# Side-chain swaps in a minibinder against a LysR family protein

The target was a LysR family substrate-binding domain-containing protein from Mycobacteriaceae.

Target sequence: MTSRSLTLGYVPGGTPAKWARVWAQRHPEVPLQLRVVAAADAPAAVREGTVDVALLRPPADTSGLAIIPLYDEATVIVAPTDHVLSAFDTITAADLDGEPMLLPLDDVIAWAGAPGNPVDHRPETTEEAIELVAAGIGALIVPQSLARLYHRKDLTYRPIADAPACPVALAFPEGPQTDLVEEFIGIVRGRKPGSSRGQDPPAQKRTAREKTIAKQAARAAAGKRASKTTPAKRGRR

Starting binder: SRHREEMERARRWFRNLDEFLRERGGRIRDVTPDTYRDILEAFIDWLRRRGRIEERELDDLRDFLDDYFR

A model of the two together, with the target as the first chain:
């Protein structure tokens, strides 16, 4: 018996929980260490051995790496719940013409000719950009998993039907693999038909939007009638 | 296209609704499904008085706002 572990680096918004549960059932004596790694850092983390395997968001520098495509995420717009975009289940790139668009420095979207008018100030991170969306400074294009990760009740998101998808892949060092890496790859590949984590948000339904709007509308009612004392938009900038 | 026209129309209606509500100390995010029924007819009258809506558009406007504030 040896003291072994496997370290999986996953991008923010990644949901490795199903793989981790299968791993724990099959290899209860071998810990699976989960480590959040920024998408830009994930290739180097694998090459340098700080993680054994990692999720990537292609395109990425894959020198020295083996890559397994896993799934595509929808590309979505994030906007305040009172933005007109929230009145539609799905939008197009043309709907974003003239829209102030936040471009965080850690942006992972690879979209030539992406729509909207860039906001001059570029926040360092997507999370900071989300705060600016909530303040009404602009909208933000992200992979759906980041919209879910940074969910706020005053924000909503909608798929952009004609945007390029956001691929996710597994990376590990090229060449011979350890038995633990091969076991993990086997888990991931056995899950390929259901590789997206859970259901997509109901793009054709307004359930998530209705819940967000009900919360925003309750804050709105507080600001105009019932609350006289509870302004819904106290943090808005 | 039809989608683009719907979006342009929605943008005009949202701008007008925001103006109507701001005159009354409110914002779109403050409206609940319950309070919406209190303001809909006042908003339509406000649009009429300003010549910002034609009678043939009213069914579409009501449907749009009913869906949005559902």

Every structure and outcome here came from computational prediction, and none was measured in an experiment.

## Helix 3 aromatics beside target A87

Step 1 made the swap Y68H in the starting binder, which served as the first template, and computed binding went down. Y68, on helix 3, had donated a hydrogen bond to the backbone of target T81 while resting against target A87. Histidine is shorter and lacks the hydroxyl, so it probably could not do both jobs. The variant had no reliable placement on the target, leaving its own contacts unknown.

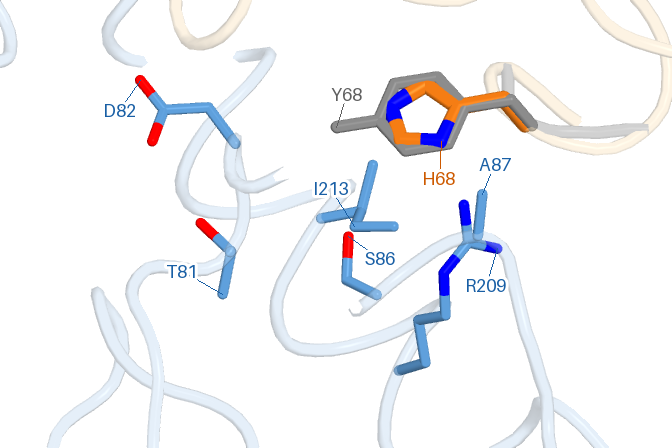
Y68H laid onto the template's pose, with the old side chain in gray, the new one in orange, and target residues including T81, S86 and A87 in blue. Throughout, dashed lines are the polar contacts of just the one model drawn; only those that persist from model to model count as bonds in the text.

Step 2 tried F64W on the same helix and was predicted to weaken binding greatly. Binder F64 had sat against the methyl group of target A87, whereas the tryptophan variant could not be positioned with confidence. The swap kept an aromatic side chain, so the likely difficulty was fitting the bulkier indole into the same space.

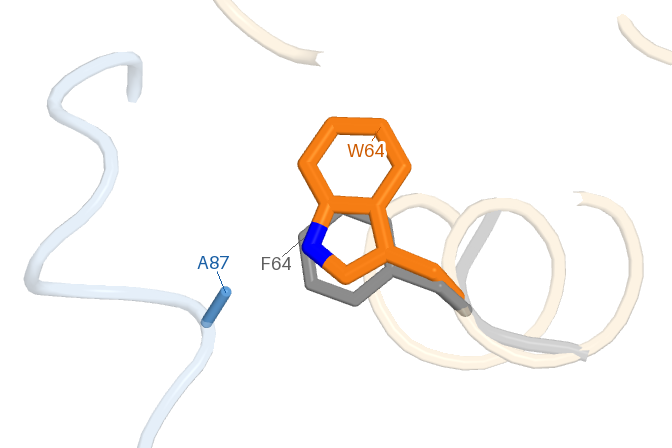
F64W overlaid on the template's pose, beside target A87.

## The binder loop at target D82

With R29Q in step 3, predicted binding was much weaker. Binder R29, a loop residue, had lain against target D82 and formed a salt bridge with it. Glutamine can donate hydrogen bonds to a carboxylate but offers no positive charge. No dependable complex emerged, and the missing charge pair was a plausible cause.

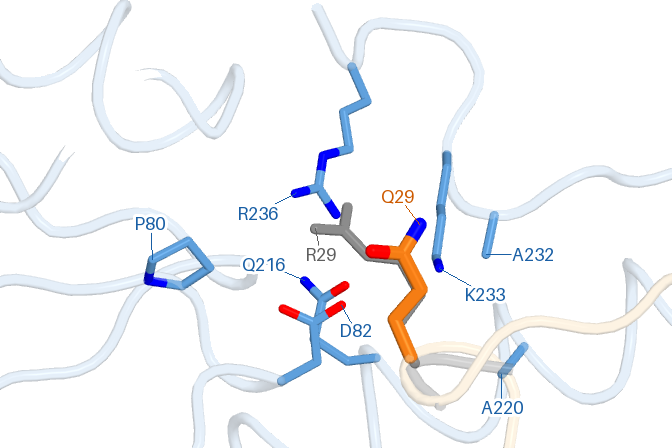
R29Q placed on the template's pose, with target residues including P80, D82 and K233.

Step 4, R29N, also scored far below the template. Asparagine carries the same neutral amide as glutamine on a shorter stem, so it gave up both the charge and the reach that arginine had brought to target D82. How this variant would sit remained uncertain.

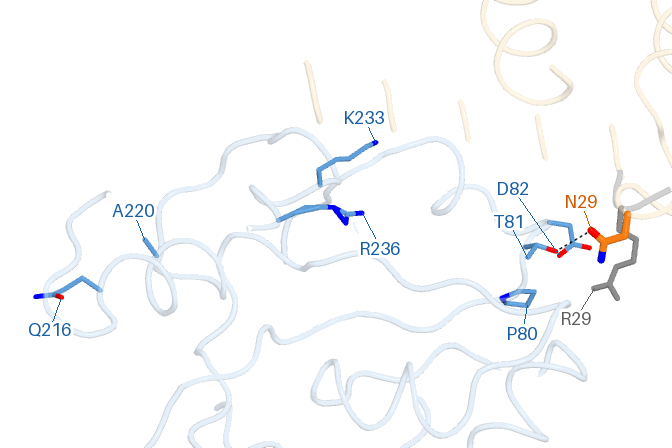
R29N with target residues including P80, T81 and D82.

Next door, I28E in step 5 was computed to be strongly unfavorable. Binder I28 had also leaned on target D82. The glutamate variant gave no trustworthy arrangement to inspect, but it replaced a branched hydrocarbon with a negative charge near an aspartate, which could have cost packing and added repulsion.

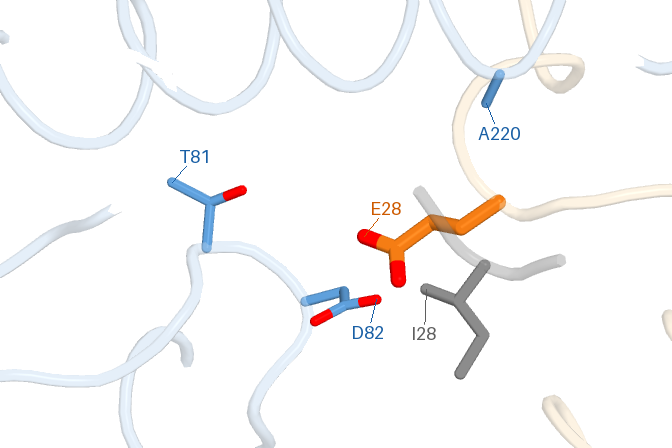
I28E superimposed on the template's pose, near target T81, D82 and A220.

Step 6 introduced R29A, and computed binding fell sharply. A methyl group can neither form arginine's salt bridge to target D82 nor cover as much surface, and the binder again found no clear placement. Since both amides had also fared badly, polarity alone seemed insufficient here. Charge, length or both probably mattered.

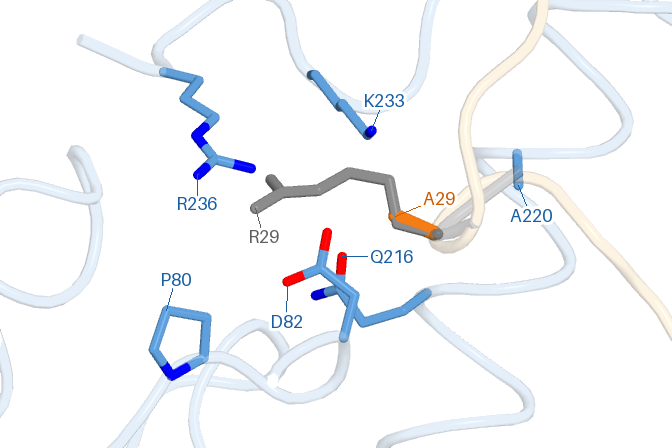
R29A laid onto the template's pose, with target residues including P80, D82 and R236.

## Along helices 1 and 3

F14Y, in step 7, left predicted binding far weaker. Binder F14, on helix 1, had made a nonpolar contact with target V84. Tyrosine adds only a hydroxyl, but that group needs room and is costly to bury without a hydrogen-bond partner. Either problem could have applied, though the modelled complex was too uncertain to tell.

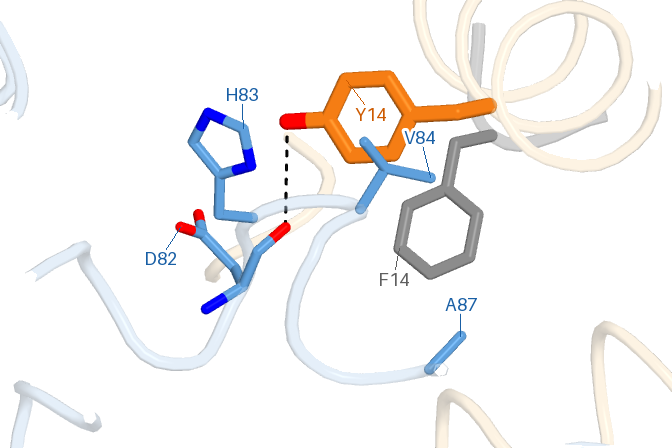
F14Y among target D82, H83, V84 and A87.

In step 8 the swap was D67N, and computed binding went up. Neither the aspartate nor the asparagine held a steady target contact from this helix 3 position, although the binder shifted on the target. Direct contacts therefore did not explain the gain. One possibility is that shedding a negative charge suited a target site bearing D82, D95 and E99. The D67N design became the template.

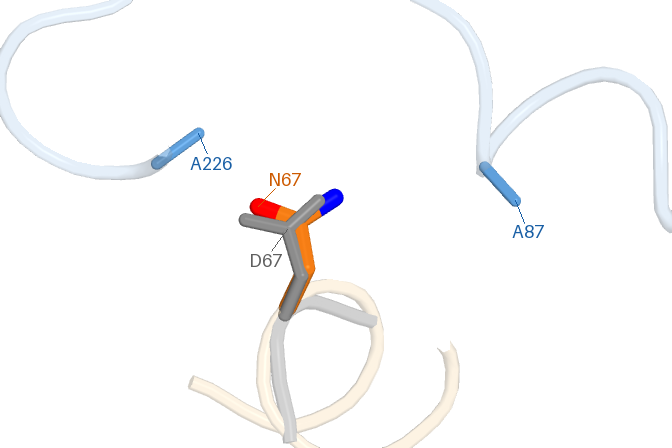
D67N with the old binder laid onto the new pose, showing target A87 and A226.

Step 9 repeated Y68H, now alongside N67, and it scored far below the new template. Tyrosine had still been bonding to the target's T81 backbone and touching A87, while histidine again yielded no credible complex. Seeing a loss in both backgrounds suggested that tyrosine's reach and hydroxyl suited this spot.

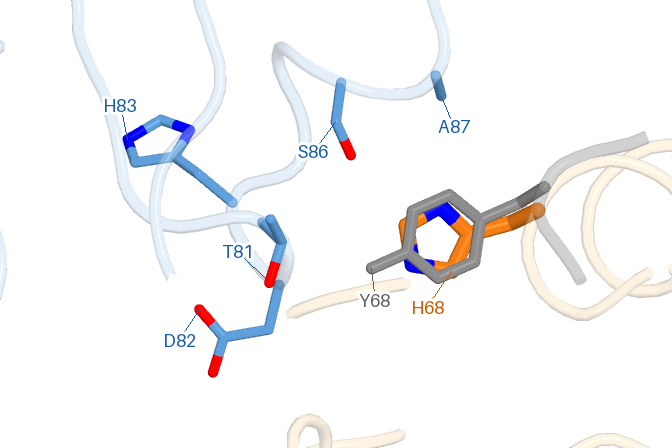
Y68H near target T81, D82, H83, S86 and A87.

Step 10, N16D on helix 1, left computed binding essentially unchanged. The binder moved, but neither residue engaged the target consistently, which fit the neutral result. Adding a negative charge here carried no clear cost, so overall charge alone seemed an unlikely explanation for step 8. The template kept N16.

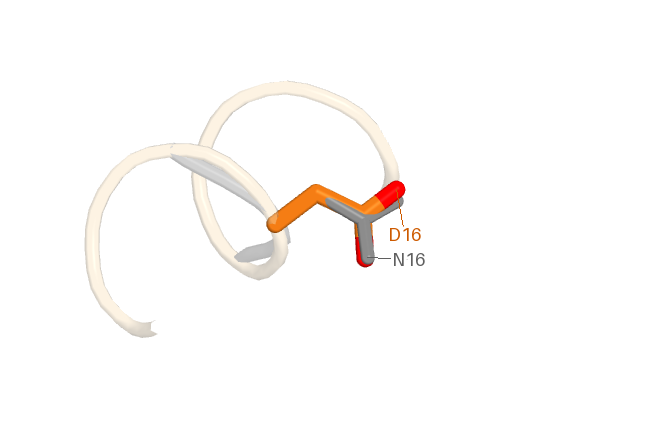
N16D with the old binder overlaid on the new pose and no target residue close enough to draw.

E6L followed in step 11 and was predicted to weaken binding substantially. Binder E6, on helix 1, had only grazed target F88, and leucine settled against that ring, as a hydrophobic side chain might. The binder also repositioned: its Y68 picked up target S86, while its F14 lost target H83. That rearrangement may have outweighed the new nonpolar contact, though the contacts did not clearly account for so large a drop.

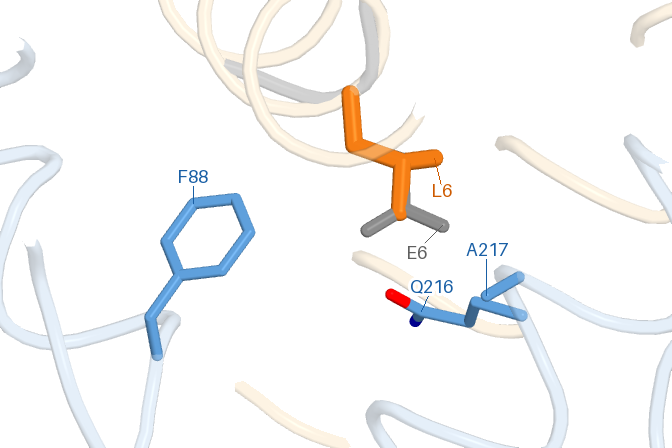
E6L with the old binder laid onto the new pose, showing target F88, Q216 and A217.

Step 12 made F64I on helix 3, and computed binding dropped steeply. The phenyl ring had met target A87, but the isoleucine variant could not be placed reliably. With both a larger aromatic and a smaller branched residue disfavored, binder position 64 appeared to need phenylalanine's size and flat shape as well as its hydrophobicity.

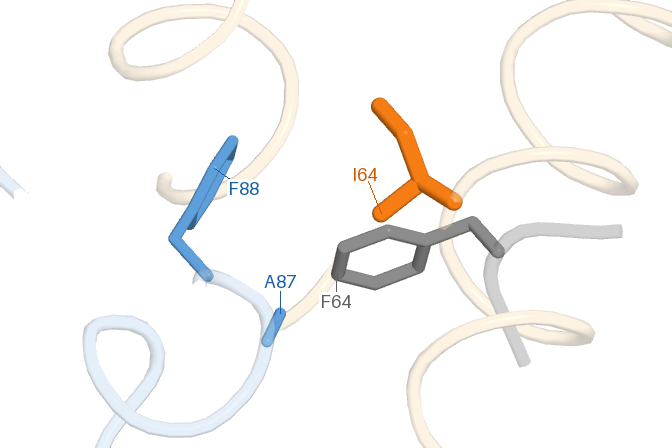
F64I beside target A87 and F88.

## Around the target's acidic residues

In step 13, the loop swap I28V was computed to be highly unfavorable. Valine, just one carbon smaller, only brushed target D82 where isoleucine had fitted against it. The binder shifted, and packing was also lost between binder H3 and target D95, binder F14 and target H83, and binder R29 and target D82. Together with I28E, this suggested that isoleucine's nonpolar bulk helped seat the wider interface.

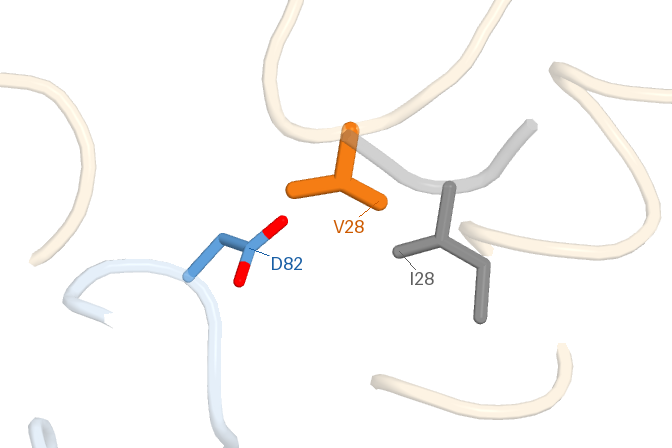
I28V next to target D82.

Predicted binding was much weaker after R11F in step 14. From helix 1, binder R11 had touched target V84, hydrogen-bonded to the backbone of target D95 and formed a salt bridge with target E99. A phenyl ring might supply the nonpolar contact but could make neither polar one, which may be why no convincing bound arrangement appeared.

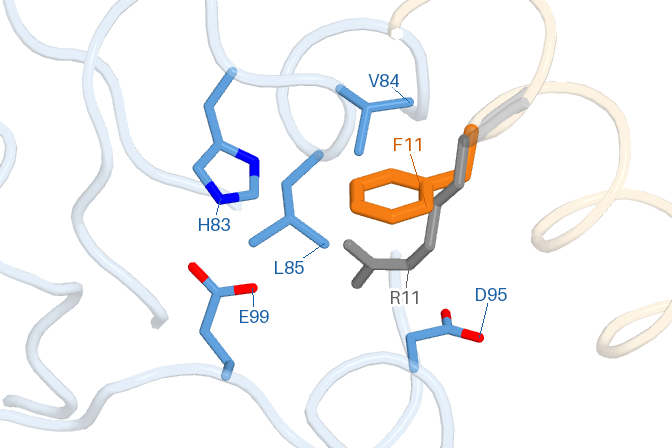
R11F on the template's pose, with target H83, V84, L85, D95 and E99.

Step 15 brought H3R to the start of helix 1 and was predicted to strengthen binding. Histidine had contacted target F88 and D95, with a hydrogen bond to the latter. Arginine stayed against F88, formed a salt bridge with D95 and reached the backbone of target T90 with a hydrogen bond. Its length and positive charge plausibly suited this mix of ring, carboxylate and backbone. As the binder shifted, its E6 and F64 gained contact with target F88, and its Y68 with target S86, which may also have contributed. The swap was kept.

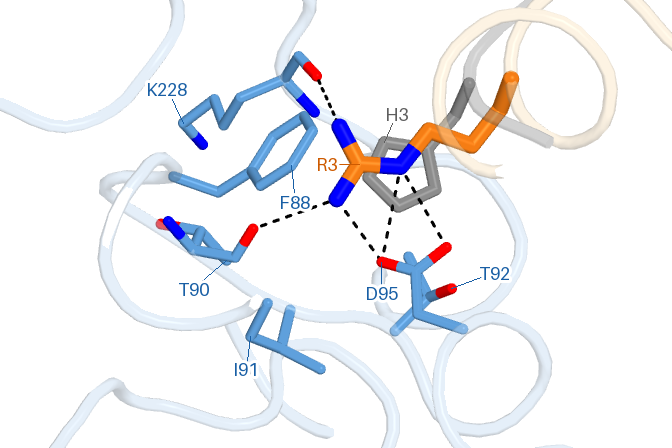
H3R with the old binder laid onto the new pose, showing target residues including F88, T90 and D95.

## The whole interface

The best design overall was H3R/D67N, which scored far above the start and had a confidently predicted interface. In that complex, binder N67 hydrogen-bonded to the backbone of target A232 and lay against target K233, contacts it had not held steadily when first introduced.

Final binder: SRRREEMERARRWFRNLDEFLRERGGRIRDVTPDTYRDILEAFIDWLRRRGRIEERELDDLRDFLDNYFR

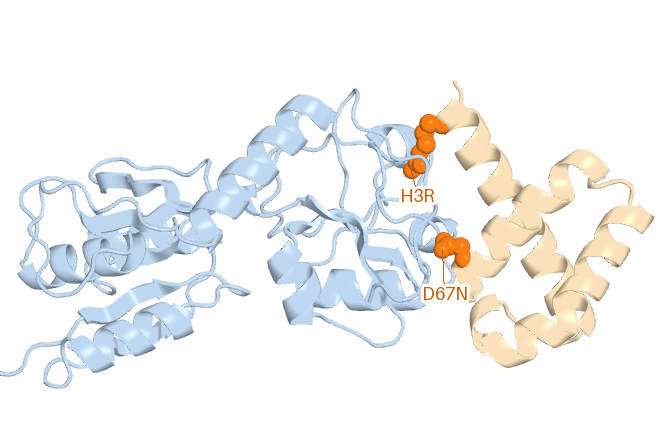
The whole final complex, with the target in pale blue, the binder in pale orange and the H3R/D67N side chains as orange spheres.

## What this target wants from a binder

The predictions favored arginines facing the target's acidic residues: binder R3 at D95, R11 at E99 and R29 at D82. They also favored closely fitted nonpolar side chains, with binder F14 against target H83 and V84, I28 against target D82, and F64 against target A87 and F88. Tyrosine suited binder position 68, where it combined packing with a bond to the target's T81 backbone, and asparagine was preferred to aspartate at 67. Binder M7 and A10 also covered target F88, but were never varied.

The predictions argued against neutral replacements for binder R11 or R29, a smaller or acidic residue at 28, histidine at 68, and leucine at 6 despite its added contact. Even swaps usually considered conservative, such as F14Y, I28V and F64W, came at a large cost in predicted binding.